Shaping a nanobody against a glutaredoxin

A phenylalanine on a strand of Carboxydocella glutaredoxin lies at the centre of this site, touched by all three binding loops (CDRs) of the starting nanobody. Structures are modelled, and computation rather than measurement decides whether a mutation helps, harms or leaves binding alone.

Target: MDKKFKITVYSKENCCLCDKAKAIIDRVKRYWELEVEEVDITMDPQLFELYKEKIPVVAIDGEPIFFGKISELWLKRELARRGE

Starting nanobody: QVQLQESGGGLVQAGGSLRLSCAASGGTSGFSVMAWFRQAPGKAREFAAGINWAFGTTDYEDSVKGRFTISRDNAKNTMYLQMNSLKPEDTAVYYCAAGPPNYGRLSREPDYYDYWGKGTQVTVSS

Modelled complex:
Amino acid sequence: MDKKFKITVYSKENCCLCDKAKAIIDRVKRYWELEVEEVDITMDPQLFELYKEKIPVVAIDGEPIFFGKISELWLKRELARRGE
Amino acid sequence: QVQLQESGGGLVQAGGSLRLSCAASGGTSGFSVMAWFRQAPGKAREFAAGINWAFGTTDYEDSVKGRFTISRDNAKNTMYLQMNSLKPEDTAVYYCAAGPPNYGRLSREPDYYDYWGKGTQVTVSS
């Protein structure tokens, strides 16, 4: 039985690494059922202070796991482990 | 190629202190998640302490909580484990471990760590 995951991408506009992270997540959608949302950190001062030096931050089911340059291999591994 | 080298082990009397070091070298960026595992004679390798620089968190196995403190010196690319109030039960080979770059999950499971040192012996006499 395939598990559905909620993926949150903390990002901002004009962020090359954020665009790359979204592309990786989009490719991974072919293998897992993902509900993806994007949160603009500039809209929340607390999020901005927390993540401004780390974006993109990718959270799985509310837990921040990946940041900066995202590895597709490690994202797949993390989802596989959570689906077991 | 990435190498982790532990140092600072030795023989100490119960109640004493030791400070372990783990120096990282090789061609990779600094690691975000690093941990200490330990293996007592005849037992499985077990998590002792871990640190996540990216999200500013630490985790300690219950039996070492309050006695061990994990830290990192980014300038030296070196992780430390300060071990106070040592007990004979702390006798083990201590291994340094590191996760992949840009991966911020601090885990107690050895399978989450790609890089391992060779270990340093800590012996606590009664």

Numbering runs sequentially along each chain, without an antibody scheme. Each variant makes one mutation in the working design, the best nanobody so far.

Problem: G104 in CDR3 makes a backbone hydrogen bond with target I65. What does G104→R do?

Solution: Predicted affinity falls sharply, and no reliable pose emerges. The neighbouring target residues are hydrophobic and probably accommodate a long, charged side chain poorly.

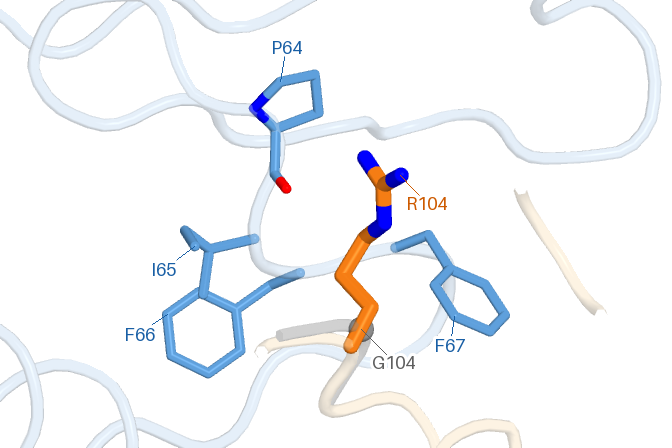
G104→R near target P64, I65, F66 and F67, with the old side chain gray, the new one orange and target residues blue. Dashes in these pictures mark polar contacts in a single prediction; only those that persist from model to model count as bonds in the text.

Problem: Does G104→Q, an uncharged replacement for the glycine bonded to target I65, behave differently?

Solution: The modelled interaction gets weaker, though less drastically, and the pose is again uncertain. A polar amide may also suit this greasy patch badly. Glycine stays.

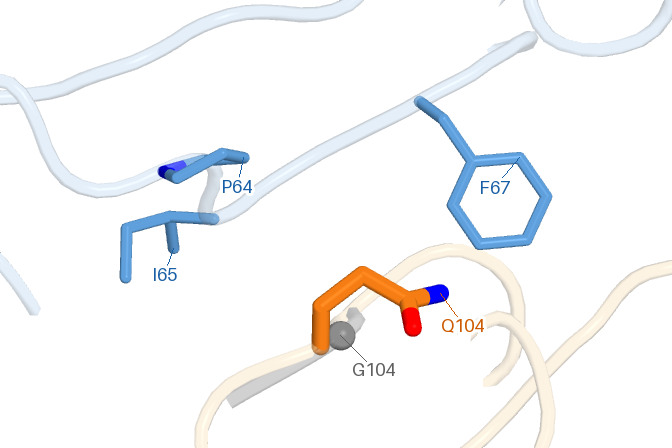
G104→Q with target P64, I65 and F67.

Problem: F55 in CDR2 rests against target K54, V57, P64 and F67. How does F55→K fare?

Solution: It is predicted to be very damaging, leaving no dependable pose. Lysine presumably cannot replace the ring's nonpolar contacts, and it brings positive charge near target K54.

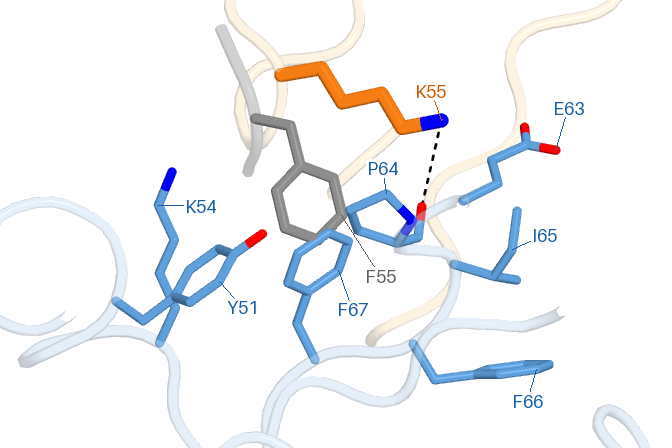
F55→K with target Y51, K54, P64, F67 and their neighbours.

Problem: What if G104→L adds a nonpolar side chain at the backbone link to target I65?

Solution: Predicted affinity rises, and this variant becomes the working design. Leucine keeps the hydrogen bond and nestles against target P64, I65, F66 and F67, so burying hydrophobic surface is the likely gain. Nearby, binder A54 and F55 leave target F67, F55 reaches target Y51, and binder N102 loses target K69.

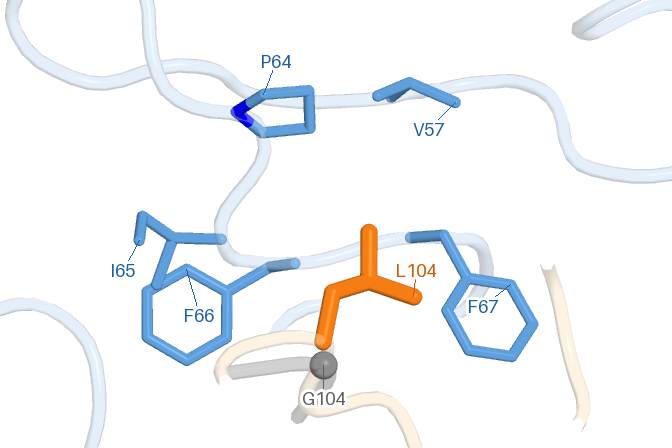
G104→L with target V57, P64, I65, F66 and F67.

Problem: A54 in CDR2 only grazes target K54. What comes of A54→T?

Solution: Predicted affinity is essentially unchanged. Threonine leans on target K54, but binder F55 loses its own contact there, so the two effects may cancel. Alanine is retained.

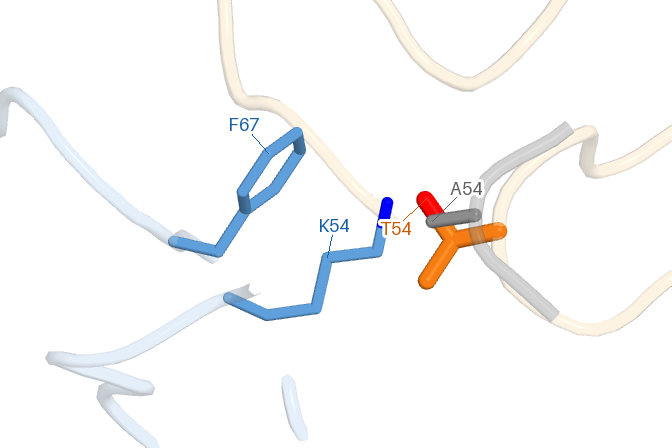
A54→T with target K54 and F67.

Problem: N102 in CDR3 touches target F67 and hydrogen bonds to its backbone through both main chain and side chain. What follows from N102→W?

Solution: The mutation is predicted to destabilize the complex severely, and the nanobody cannot be placed with confidence. The indole may be too bulky for a residue lying so close to the strand.

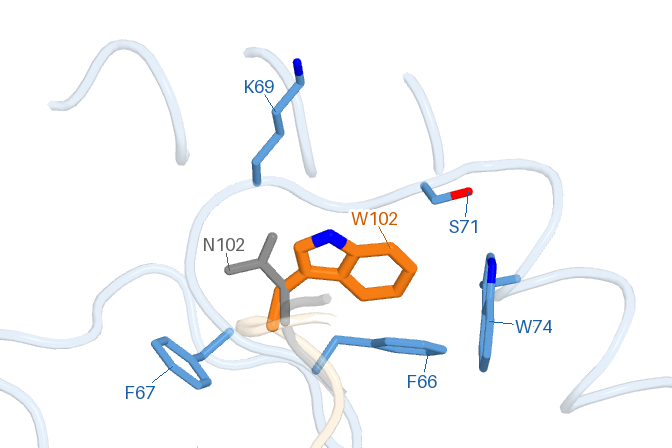
N102→W with target F66, F67, K69, S71 and W74.

Problem: Y103 in CDR3 lies against target I65 and F66 and hydrogen bonds to target E78. What is the effect of Y103→N?

Solution: The modelled interaction gets much weaker, with no trustworthy pose. Asparagine is probably too short and polar to cover the hydrophobic pair while reaching the glutamate.

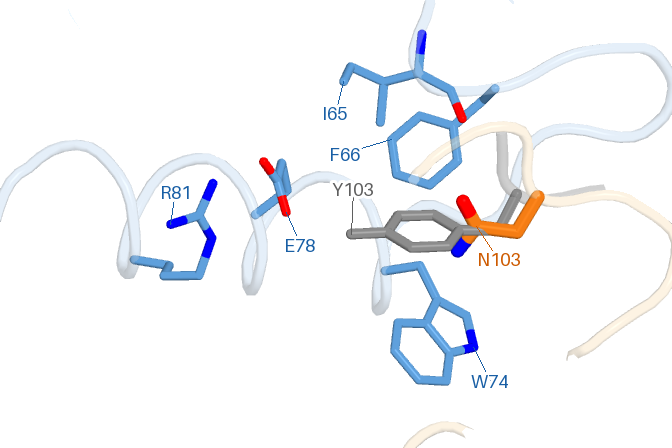
Y103→N with target I65, F66, W74, E78 and R81.

Problem: Y115 in CDR3 has no lasting contact with the target. Does Y115→W matter?

Solution: It is predicted to be advantageous and joins the working design. The new ring merely brushes target W74, while binder D114 loses touch with that residue. These contacts do not explain the gain.

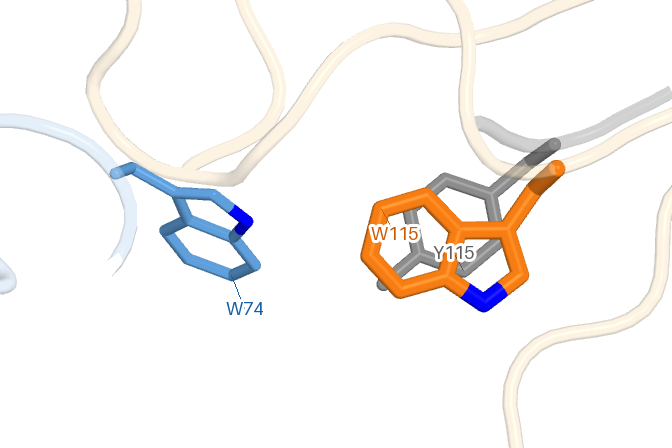
Y115→W with target W74.

Problem: P100 in CDR3 sits against target W74. What happens with P100→N?

Solution: Predicted affinity drops steeply, and the model finds no convincing pose. Proline likely offers both a nonpolar face for the indole and a stiffened loop, and asparagine supplies neither.

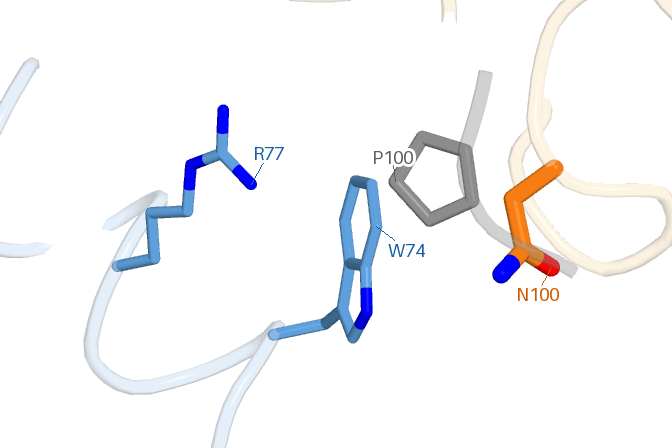
P100→N with target W74 and R77.

Problem: S32 in CDR1 touches target F67. How does the complex respond to S32→N?

Solution: The modelled interaction gets stronger, and the mutation is carried forward. Asparagine still touches target F67, and binder D114 returns to target W74. Yet binder N102 loses its side-chain hydrogen bond to target F67, and binder R105 loses target I65 and its salt bridge with target E78. The contacts give no clear reason for the improvement.

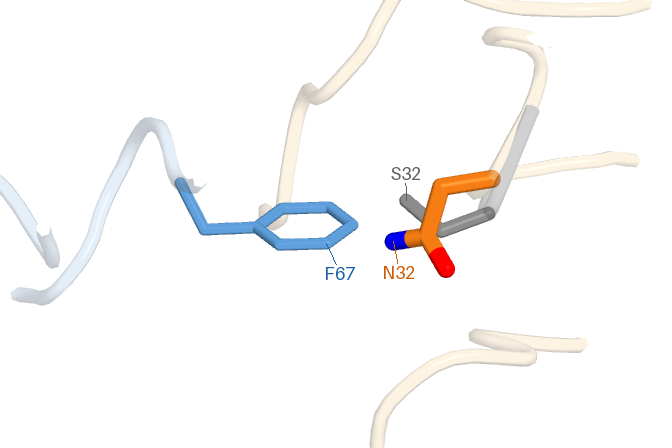
S32→N with target F67.

Problem: N102 now holds target F67 by a backbone hydrogen bond and side-chain contact. What does N102→H change?

Solution: It is predicted to be tolerated, with no real gain, so asparagine stays. Histidine preserves both interactions and also meets target K69. Being compact, polar and largely neutral, it plausibly fills the same role.

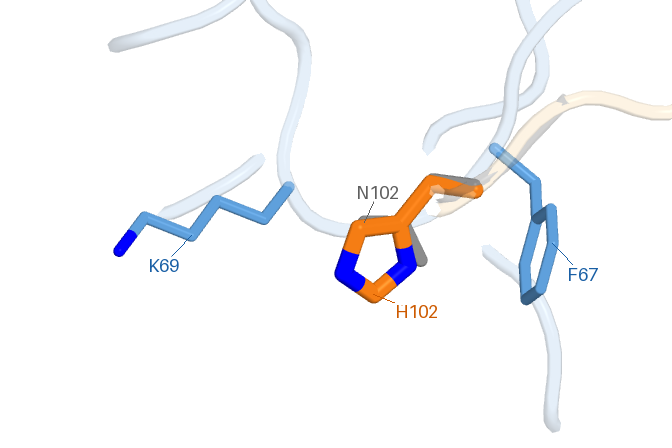
N102→H with target F67 and K69.

Problem: P100 still rests on target W74, with target R77 nearby. What is the result of P100→D?

Solution: A large loss of affinity is predicted, without a credible pose. Any attraction to the arginine apparently fails to make up for losing proline's shape and nonpolar surface.

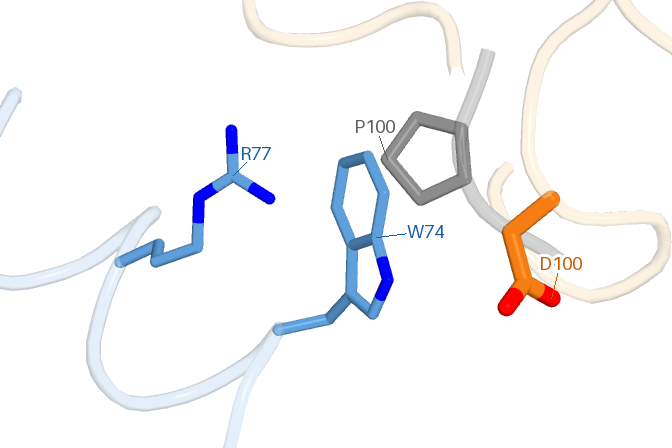
P100→D with target W74 and R77.

Problem: How does N102→I affect the residue that touches target F67 and pairs with its backbone?

Solution: The modelled interaction gets far weaker, and the pose is unresolved. Isoleucine is nonpolar and branches right beside the main chain, which may crowd a pairing that asparagine and histidine allow.

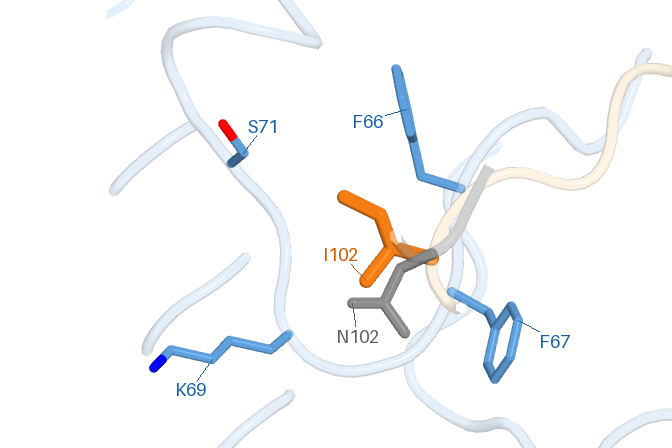
N102→I with target F66, F67, K69 and S71.

Problem: N32 lies against target F67. What does the longer, nonpolar side chain of N32→M bring?

Solution: Predicted affinity falls a long way, although methionine still touches target F67. Binder N102 and R105 recover the interactions they had with serine here, but binder A54 loses target F67 and a backbone hydrogen bond to target K54, and binder F55 also leaves K54. The longer side chain may push CDR2 out of place.

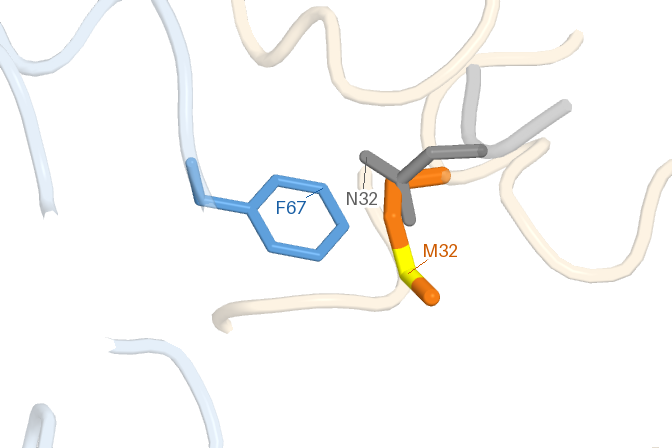
N32→M with target F67.

Problem: Y103 contacts target I65, F66 and E78, hydrogen bonding to the last. Where does Y103→R lead?

Solution: It is predicted to be highly damaging, and no pose is well supported. Arginine could in principle pair with the glutamate, but the site seems to need the aromatic ring, and target R81 may repel the charge.

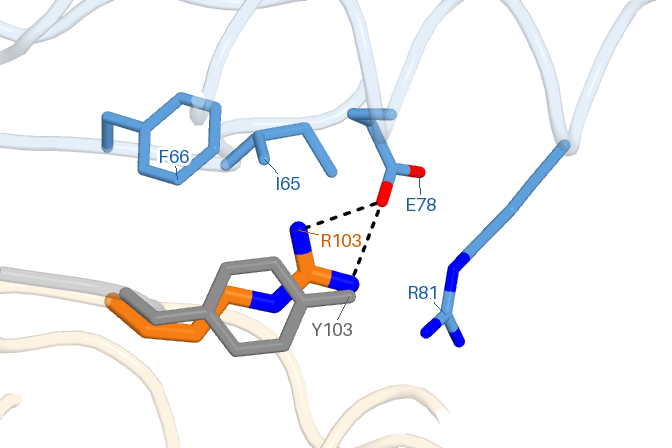
Y103→R with target I65, F66, E78 and R81.

Problem: F55 now sits among target L50, Y51 and K54. What does the added hydroxyl of F55→Y do?

Solution: The change is predicted to destabilize the complex greatly. Tyrosine keeps only target K54, losing L50 and Y51. Together with the lysine result, this suggests a snug spot that disfavors polar groups.

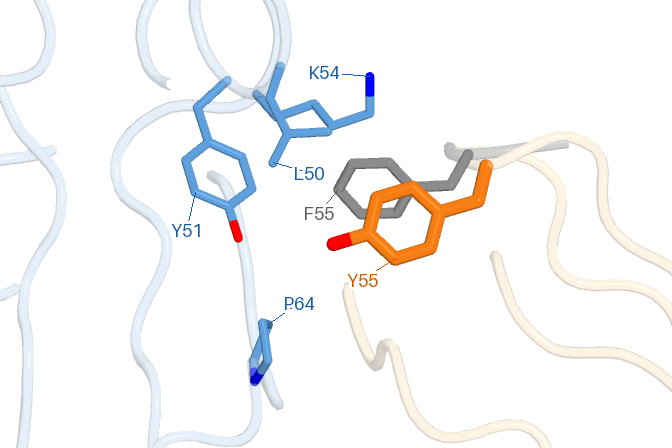
F55→Y with target L50, Y51, K54 and P64.

Problem: L104 touches target P64, I65, F66 and F67 and bonds to the I65 backbone. How does L104→V compare?

Solution: Predicted affinity is much lower. Valine keeps the hydrogen bond but misses target F66. Binder A54 loses its hold on target K54 and binder F55 leaves target L50, while binder N102 and R105 regain their earlier interactions. Hydrophobicity alone seems insufficient without leucine's reach.

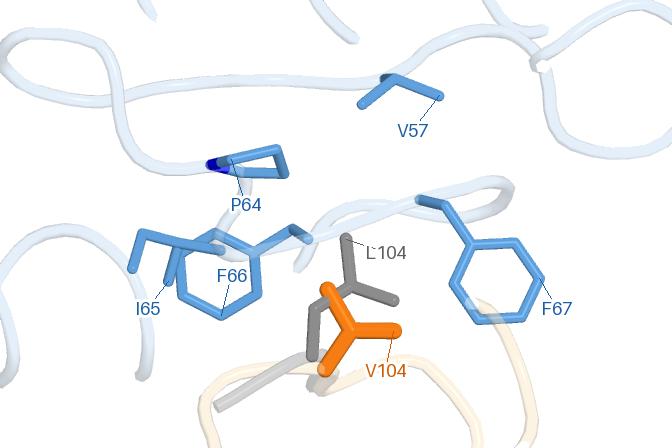
L104→V with target V57, P64, I65, F66 and F67.

Problem: N102 remains against target F67, backbone to backbone. What about N102→D, similar in shape but charged?

Solution: The modelled interaction weakens dramatically, with no secure pose. Since size hardly changes, the likely cost is partly burying a negative charge beside the target's backbone and aromatic ring.

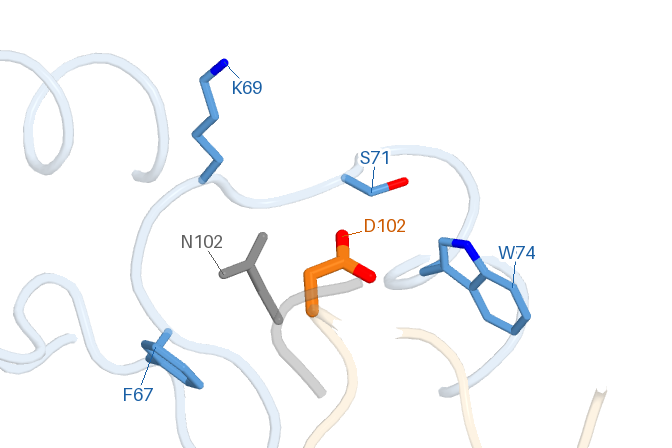
N102→D with target F67, K69, S71 and W74.

The best design overall carries S32→N, G104→L and Y115→W. Its predicted affinity is far above that of the start, and its interface is modelled with confidence.

Final nanobody: QVQLQESGGGLVQAGGSLRLSCAASGGTSGFNVMAWFRQAPGKAREFAAGINWAFGTTDYEDSVKGRFTISRDNAKNTMYLQMNSLKPEDTAVYYCAAGPPNYLRLSREPDYYDWWGKGTQVTVSS

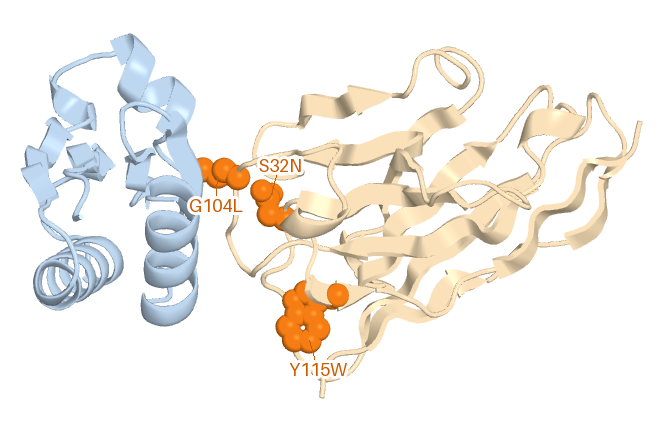
The final complex, target pale blue and binder pale orange, with side chains that differ from the start as orange spheres.

The predictions favor a binder whose CDR3 runs along the target's hydrophobic stretch from P64 to F67, with backbone hydrogen bonds from positions 102 and 104. Binder position 104 does best with leucine, 103 with a tyrosine spanning target I65, F66 and E78, and 102 with a compact, neutral polar residue, asparagine or histidine. Proline at 100 suits target W74, and phenylalanine at 55 suits target L50, Y51 and K54.

Around that core, the predictions prefer asparagine at binder position 32 and tryptophan at 115, for unclear reasons, and accept alanine or threonine at 54. Binder R105 and D114 form modelled salt bridges with target E63 and R77, though neither was varied.

The predictions argue against charge at binder positions 55, 100, 102, 103 and 104, and against polar amides at 100, 103 and 104. They also disfavor misfits in shape: methionine at 32, tryptophan or isoleucine at 102, valine at 104, and even one extra hydroxyl at 55.